# Side-chain changes in a minibinder against a GNAT acetyltransferase

The target was a GNAT-family acetyltransferase from Bacteroidota, or possibly one domain of that protein. Its binding site combined helical surfaces, loops and a short stretch of strand.

Target sequence: MIYTTVTTHQELEQIHALNKANVKQNFTADQMQQNGFLTWLYSLELLQQLHQLAPSVIAKDGDVVAGYALVTPREAAAFHADLQLMISHTDDMVYNGKPLKAYDYYIMGGICVHADYRGQGLVNGLYLHHKTVYSPRYFPLVTEISTSNTRSQAAHEKVGFRTIHTYNDGVDDWNVVVWDWA

Starting binder sequence: MTMRESLFRASLQLQHAEALIVAGQLDEGLEFATTAIEVLRAAAAEDARQDENPGSPESVDNRRLFRALEQSYRELIVLRDEGAREQAAAAGQ

Backbone model:
Amino acid sequence: MIYTTVTTHQELEQIHALNKANVKQNFTADQMQQNGFLTWLYSLELLQQLHQLAPSVIAKDGDVVAGYALVTPREAAAFHADLQLMISHTDDMVYNGKPLKAYDYYIMGGICVHADYRGQGLVNGLYLHHKTVYSPRYFPLVTEISTSNTRSQAAHEKVGFRTIHTYNDGVDDWNVVVWDWA
Amino acid sequence: MTMRESLFRASLQLQHAEALIVAGQLDEGLEFATTAIEVLRAAAAEDARQDENPGSPESVDNRRLFRALEQSYRELIVLRDEGAREQAAAAGQ
Repeated sequence: MIYTTVTTHQELEQIHALNKANVKQNFTADQMQQNGFLTWLYSLELLQQLHQLAPSVIAKDGDVVAGYALVTPREAAAFHADLQLMISHTDDMVYNGKPLKAYDYYIMGGICVHADYRGQGLVNGLYLHHKTVYSPRYFPLVTEISTSNTRSQAAHEKVGFRTIHTYNDGVDDWNVVVWDWA
Repeated sequence: MTMRESLFRASLQLQHAEALIVAGQLDEGLEFATTAIEVLRAAAAEDARQDENPGSPESVDNRRLFRALEQSYRELIVLRDEGAREQAAAAGQ
């Protein structure tokens, strides 16, 4: 397994396909009861725009993208109204006594492991590669986890994330978690 | 709840609806989207009645974001109709 950043358009196409497949699987009867995190649908065009700001992190098995963890810098607010709203909401959250907008933070906008590669530690590998590539440029890393997804919460805490805020969006209750690279 | 918070909540609800439609839950997804947009429309109408400075950059931006979410809703109707045609085709037409 090789952890790297996106370098080709075909890798973006594989991310797009994985994102769509993951959304479909998250809404089977079994997955809806077990998975409390709503996976965002990303168009290929939006993935290209995000890539131009900063390449996202992938796990590769040869030419196959086995998993991804997307990089969403704050400048992505210019690309989509939904990202503008998410980033505006995140900017105002308090971290260490100050709003997050006082920091050069970025968002992990979506993490997914291909079904054939689950249970092999790819989530941890993707996040460690985020730290390797982006810790000199951004601080902290922010993402959101459904409060009902205790497995994901525990996995993120093992990486080093901690919860700073909880809110309800009319669909679910969310923990906003940050990783300050320590 | 501020107008910006109402817009953010509606955006997430419309994304949930889109995910339902993509997963093939067409009627459930559109019904959820319609409920979400109706709640947002009521919030926008109340905000407009209470807005003391409708020309402010924030008020202008909120109305722009509201129009973007209205467009997203119209696109979900199209996506639902496309899903219905795909399901009819898969059923052996």

The 93-residue binder laid its first helix across the target's Phe27, Trp40, Leu41, the helix around Leu85 and the segment from Tyr167 to Val171. Its second helix reached target Val171, and its third met target Ala81, Gln84 and Leu85.

All structures and binding effects here were computed, not measured. Each variant was compared with the parent sequence from which it was made, meaning the best design up to that point.

## 1. R4Y and Q25L

Binder Arg4, in the first helix, only grazed the target's Leu85 and Ser88, while Gln25, in the following loop, brushed target Phe27. With tyrosine and leucine in their places, computed binding went down sharply. No reliable pose emerged. Such light original contacts did not explain the loss, and neither change could be blamed alone.

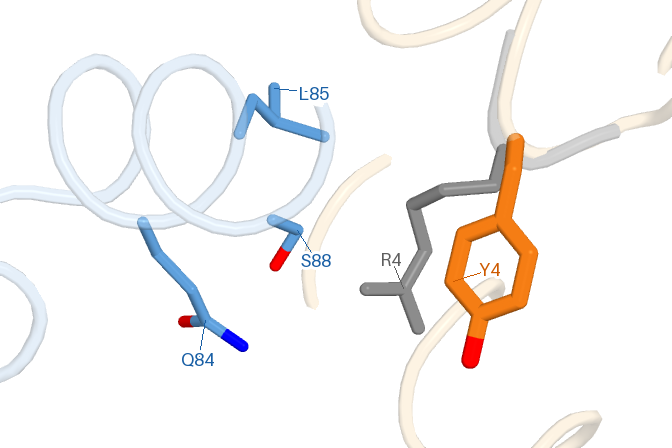
R4Y near target Gln84, Leu85 and Ser88, with the variant laid onto the parent's pose, the old side chain gray, the new one orange and target residues blue. The close-ups each come from a single predicted structure, whose polar contacts are dashed; the text counts only contacts that most of the models share.

## 2. F8S and A23Q

The binder's Phe8 nestled against target Leu85, Met86, His89 and Tyr167, and its Ala23 rested on target Phe27. Changing them to serine and glutamine was expected to reduce affinity greatly. The binder could not be placed with confidence. Lost aromatic packing was a plausible cause, although the larger, polar residue at position 23 may have contributed.

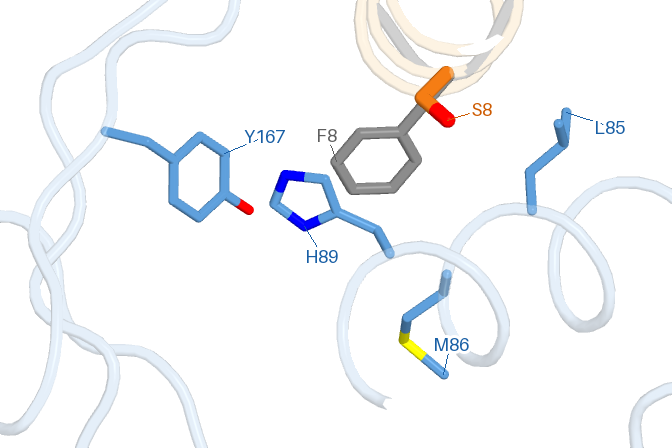
F8S overlaid on the parent's pose, beside target Leu85, Met86, His89 and Tyr167.

## 3. L7I and F8N

Binder Leu7, which leaned on target Leu85, became isoleucine, and Phe8, on the target patch around Met86 and Tyr167, became asparagine. Computed binding fell steeply, leaving no dependable pose. A small amide was probably a poor substitute for a phenyl ring on this largely nonpolar surface, but its effect was not separated from that of L7I.

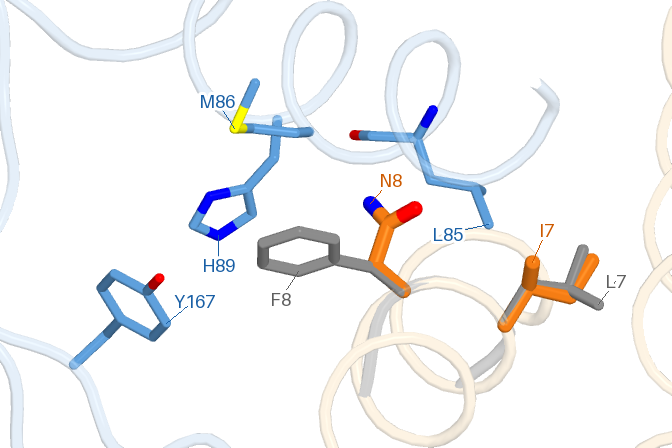
L7I and F8N overlaid on the parent's pose, with target Leu85, Met86, His89 and Tyr167.

## 4. H16I

Midway along the binder's first helix, His16 touched the target's Phe27, Leu38 and Val171. Isoleucine here brought a large drop in computed binding. The resulting pose was too uncertain to interpret. Despite the hydrophobic neighbours, the position may have needed histidine's polarity, or disliked a side chain that branches close to the backbone.

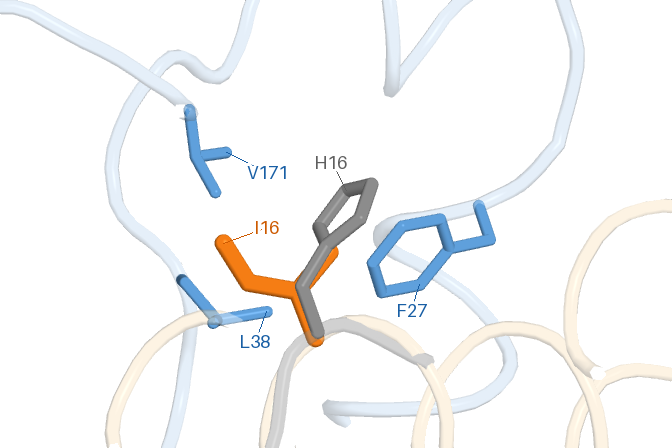
H16I superimposed on the parent's pose, among target Phe27, Leu38 and Val171.

## 5. H16F

Phenylalanine next replaced the same histidine beside target Phe27, Leu38 and Val171. This was also expected to reduce affinity severely, and again no trustworthy pose was found. A flat ring was evidently not enough, which suggested that the shared problem with isoleucine and phenylalanine was their lack of a polar group.

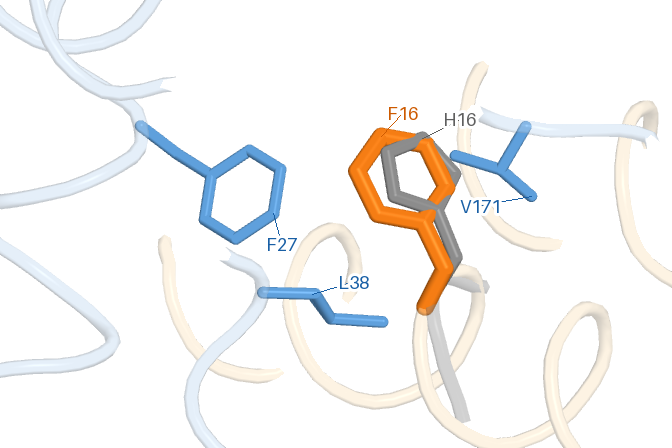
H16F superimposed on the parent's pose, among target Phe27, Leu38 and Val171.

## 6. Q25M

The binder's loop residue Gln25, in marginal contact with target Phe27, became methionine. Computed binding went down. The binder adopted a different pose, in which Met25 had no consistent partner. An exposed hydrophobic residue here might have encouraged other placements, an idea compatible with Q25L in variant 1 but not established by it.

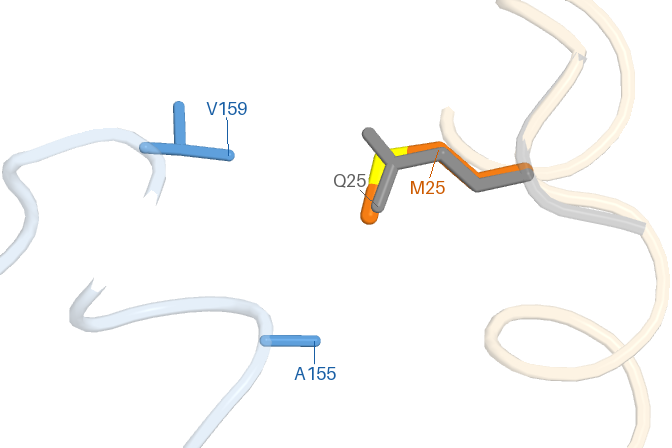
Q25M near target Ala155 and Val159, with the old binder laid onto the new pose.

## 7. E18L and D61Y

Binder Glu18, in the first helix, lay against target Leu41, and Asp61, in the third, hydrogen-bonded to target Gln84. Replacing them with leucine and tyrosine was expected to enhance affinity, and this variant became the parent sequence.

Leu18 still met target Leu41, while Tyr61 both packed against and hydrogen-bonded to target Gln84. Binder Gln13 gained a hydrogen bond to the backbone of target Asp169, whereas binder Arg9, Leu12 and Arg64 lost their respective contacts with target Gly170, Trp40 and Gln84. Pairing leucine with leucine made chemical sense, but this variant alone could not assign the credit.

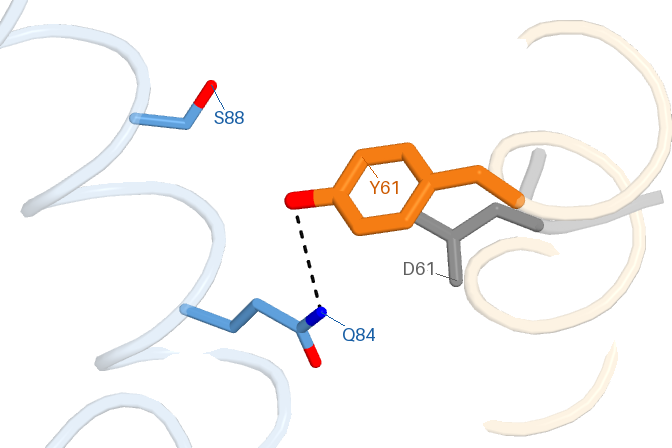
D61Y beside target Gln84 and Ser88.

## 8. Y61D

Binder Tyr61, with its packing and hydrogen bond to target Gln84, was returned to aspartate. Computed binding went up, giving a new parent sequence that carried only E18L.

Asp61 kept the hydrogen bond, and binder Arg64 regained its own to target Gln84. The small carboxylate may have helped position that arginine, one helical turn away. The reversal also showed that the previous gain belonged to E18L, probably because leucine covered target Leu41 without the cost of drawing a charge out of water.

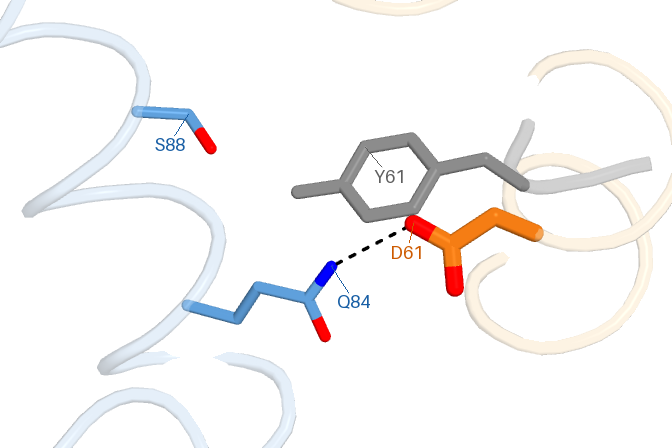
Y61D beside target Gln84 and Ser88.

## 9. L20M

Binder Leu20, which rested on target Phe27, became methionine. Computed binding was essentially unchanged, so the parent sequence kept leucine. Met20 touched the same ring, and binder Leu12 recovered its contact with target Trp40. A flexible nonpolar side chain of similar volume apparently did the same job.

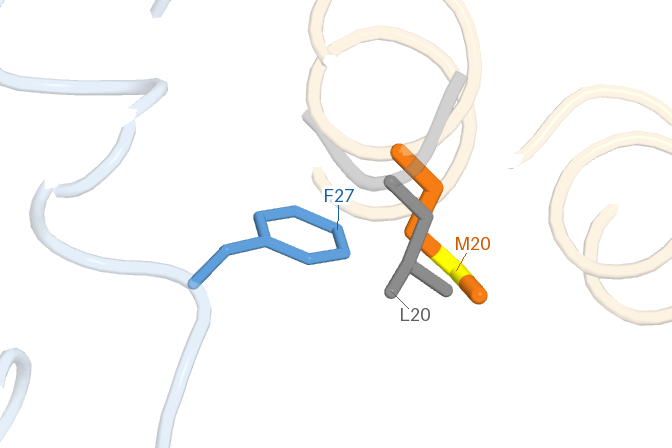
L20M next to target Phe27.

## 10. L65N

In the binder's third helix, Leu65 covered target Ala81, Gln84 and Leu85. Asparagine in its place was expected to reduce affinity.

Asn65 hydrogen-bonded to target Gln84 and still touched Leu85, but no longer reached Ala81. Binder Asp61 lost its bond to target Gln84, binder Gln15 lost its packing against target Asp82, and binder Arg4 traded a bond to target Ser88 for a salt bridge with Asp92. The new polar contacts seemingly did not repay the lost packing and disturbed hydrogen bonds.

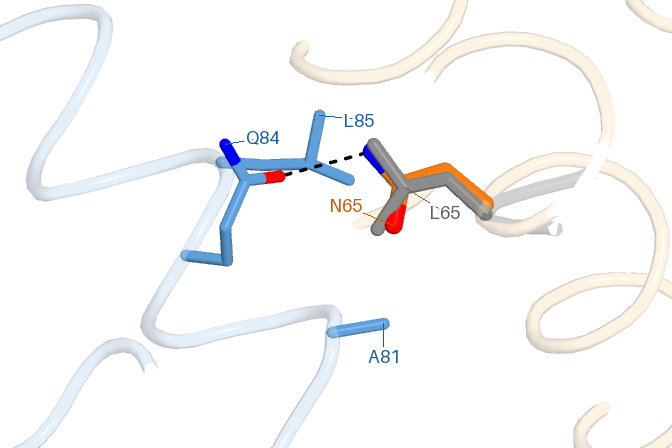
L65N with target Ala81, Gln84 and Leu85.

## 11. Q15Y and R64I

Binder Gln15 sat against target Trp40 and Asp82, hydrogen-bonding to the latter, while binder Arg64 bonded to target Gln84. When they became tyrosine and isoleucine, computed binding went far down.

Tyr15 lay along target Leu38, Thr39 and Trp40 and bonded to the backbone there, while Ile64 made no lasting contact. Binder Ser11 and Asp61 also lost their hydrogen bonds to target Asp82 and Gln84, respectively. Releasing both polar sites probably mattered, though each change's share was unknown.

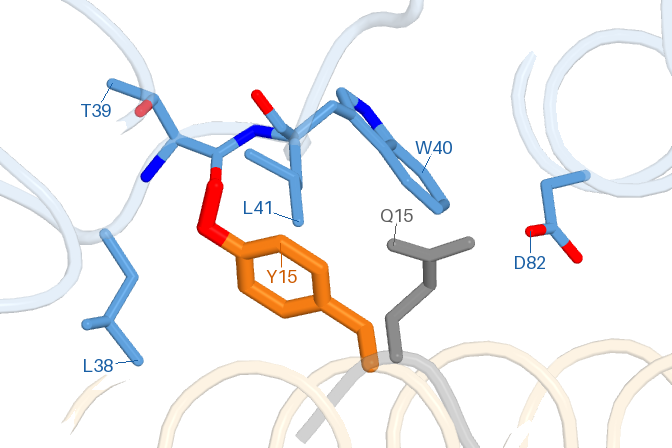
Q15Y with target Leu38, Thr39, Trp40, Leu41 and Asp82.

## 12. Q15W

Here binder Gln15, the partner of target Trp40 and Asp82, was changed on its own. Tryptophan lowered computed binding. Its ring contacted target Leu38 and Trp40 but left Asp82. Both aromatic replacements thus favored the target's loop over its carboxylate, suggesting that glutamine's reach to Asp82 was worth more than added bulk.

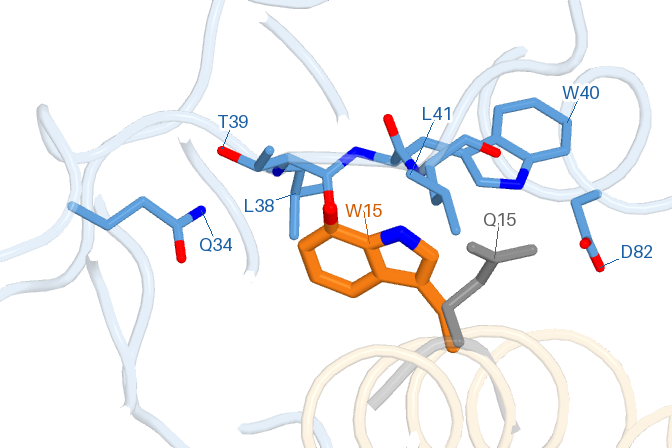
Q15W with target residues including Leu38, Trp40 and Asp82.

## 13. R9V

Binder Arg9 hydrogen-bonded to the backbone of target Asn168 and lay against Asp169. Valine was expected to leave affinity about the same, and it was not carried forward. Val9 only skimmed target Asp169, and the bond from binder Ser11 to target Asp82 disappeared. These interactions may have offered little net benefit, as is common when water competes for the same groups.

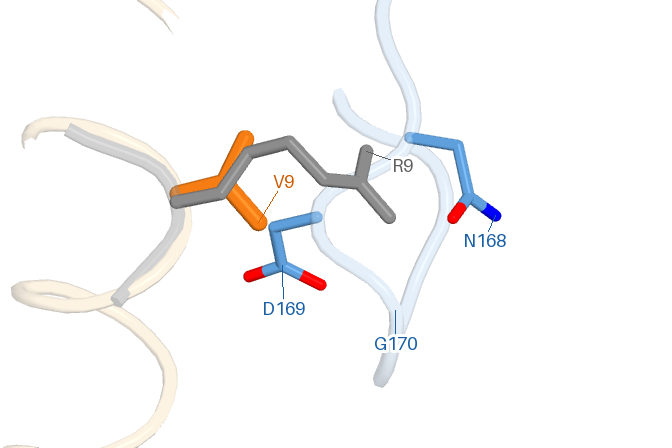
R9V beside target Asn168, Asp169 and Gly170.

## 14. H16R and V22E

In this parent sequence, binder His16 touched target Phe27 and Val171, and binder Val22 met target Val23, Lys24 and Leu41. With arginine and glutamate substituted, computed binding held roughly level, and neither change was kept.

Arg16 formed a salt bridge with target Asp172, while Glu22 retained only the contact with target Leu41. Binder Leu12 and Gln13 picked up packing against target Trp40 and Val171, respectively. The result fitted a preference for polarity at position 16, although a gain from one change could have masked a loss from the other.

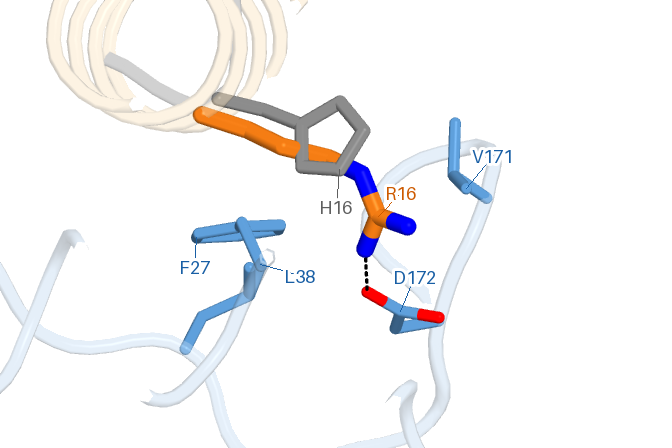
H16R among target Phe27, Leu38, Val171 and Asp172.

## 15. F8S

Binder Phe8, seated against target Leu85, Met86, His89 and Tyr167, became serine with no accompanying change. A large reduction in affinity was predicted.

Ser8 hydrogen-bonded to the backbone of target Leu85, but the ring's packing was gone. Binder Leu12 and Gln15 also stopped packing against target Tyr167 and Asp82, respectively. This pointed to Phe8 as an anchor for its neighbours, and its removal could have sufficed to explain variants 2 and 3.

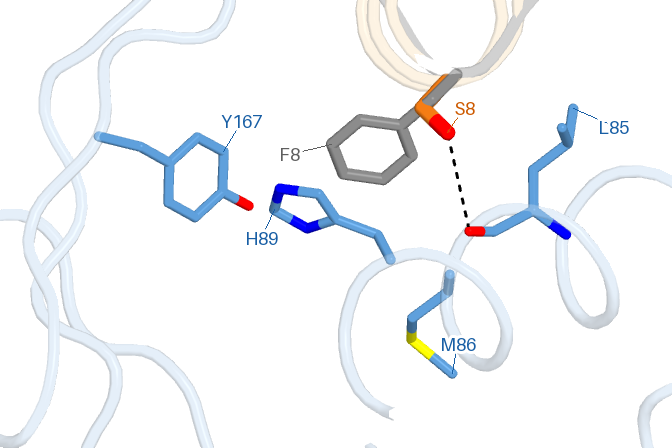
F8S with target Leu85, Met86, His89 and Tyr167.

## 16. S11H

Histidine replaced binder Ser11, which hydrogen-bonded to target Asp82. Computed binding dropped a long way.

His11 kept that bond and added packing against target Trp40, Asp82 and Leu85, and binder Leu69 also reached target Leu85. However, binder Gln15 and His16 lost their packing against target Asp82 and Val171. The new contacts did not explain the drop, but the larger ring may have kept the helix from seating properly.

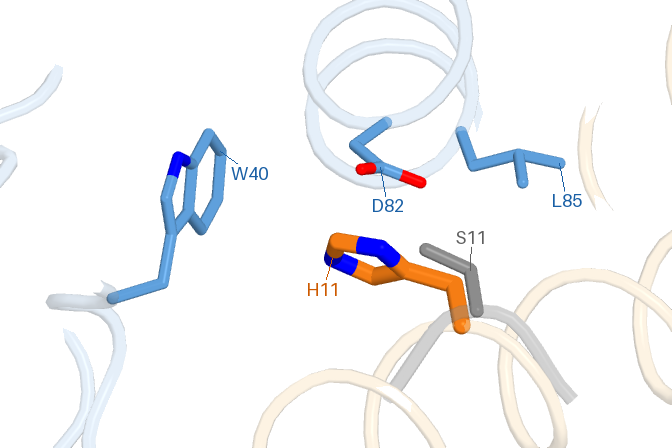
S11H among target Trp40, Asp82 and Leu85.

## 17. L20F

Binder Leu20, lying on target Phe27, was changed to phenylalanine. This was expected to reduce affinity drastically. The binder shifted to another pose, with Phe20 against target Val123. Since methionine had been tolerated, the rigid, wider ring probably fitted poorly beside target Phe27 or favored a competing surface.

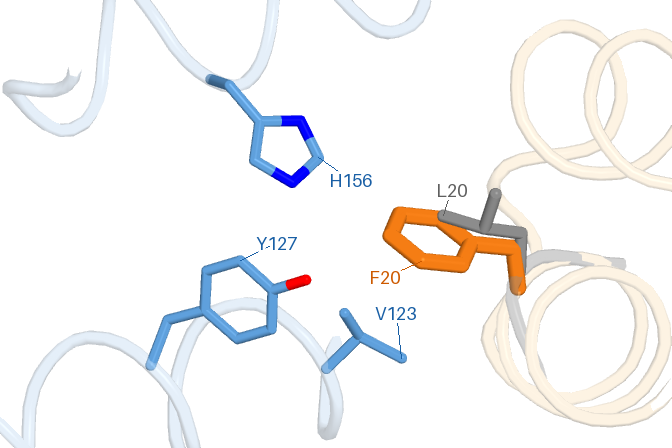
L20F near target Val123, Tyr127 and His156, with the old binder laid onto the new pose.

## The best design and what the target favored

The best design was variant 8, which differed from the start only by E18L and had far higher computed binding, with a confidently predicted interface.

Final binder sequence: MTMRESLFRASLQLQHALALIVAGQLDEGLEFATTAIEVLRAAAAEDARQDENPGSPESVDNRRLFRALEQSYRELIVLRDEGAREQAAAAGQ

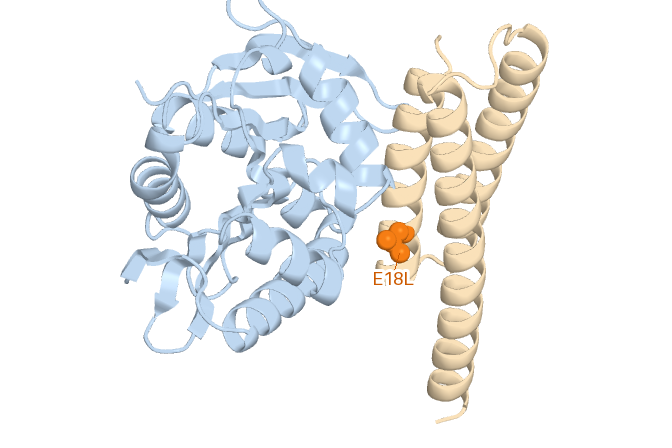
The whole final complex, with the target pale blue, the binder pale orange and the E18L side chain as orange spheres.

The predictions favored an interface carried mainly by the binder's first helix. It needed phenylalanine at position 8 against target Leu85, Met86, His89 and Tyr167, and did better with leucine than glutamate at position 18 against target Leu41. Leucine or methionine suited binder position 20 on target Phe27, and binder Leu65 added nonpolar cover from the third helix.

Among the binder's polar positions, the predictions favored a small serine at 11 and glutamine at 15 facing target Asp82, histidine or possibly arginine at 16, and Asp61 with Arg64 facing target Gln84. Position 9 was more forgiving.

In the binder, the predictions argued against small polar residues at 8 or 65, bulky rings at 11, 15, 20 or 61, and purely hydrophobic residues at 16 or loop position 25. Extra contacts were no guarantee of better computed binding when they came at the expense of those already seating the helix.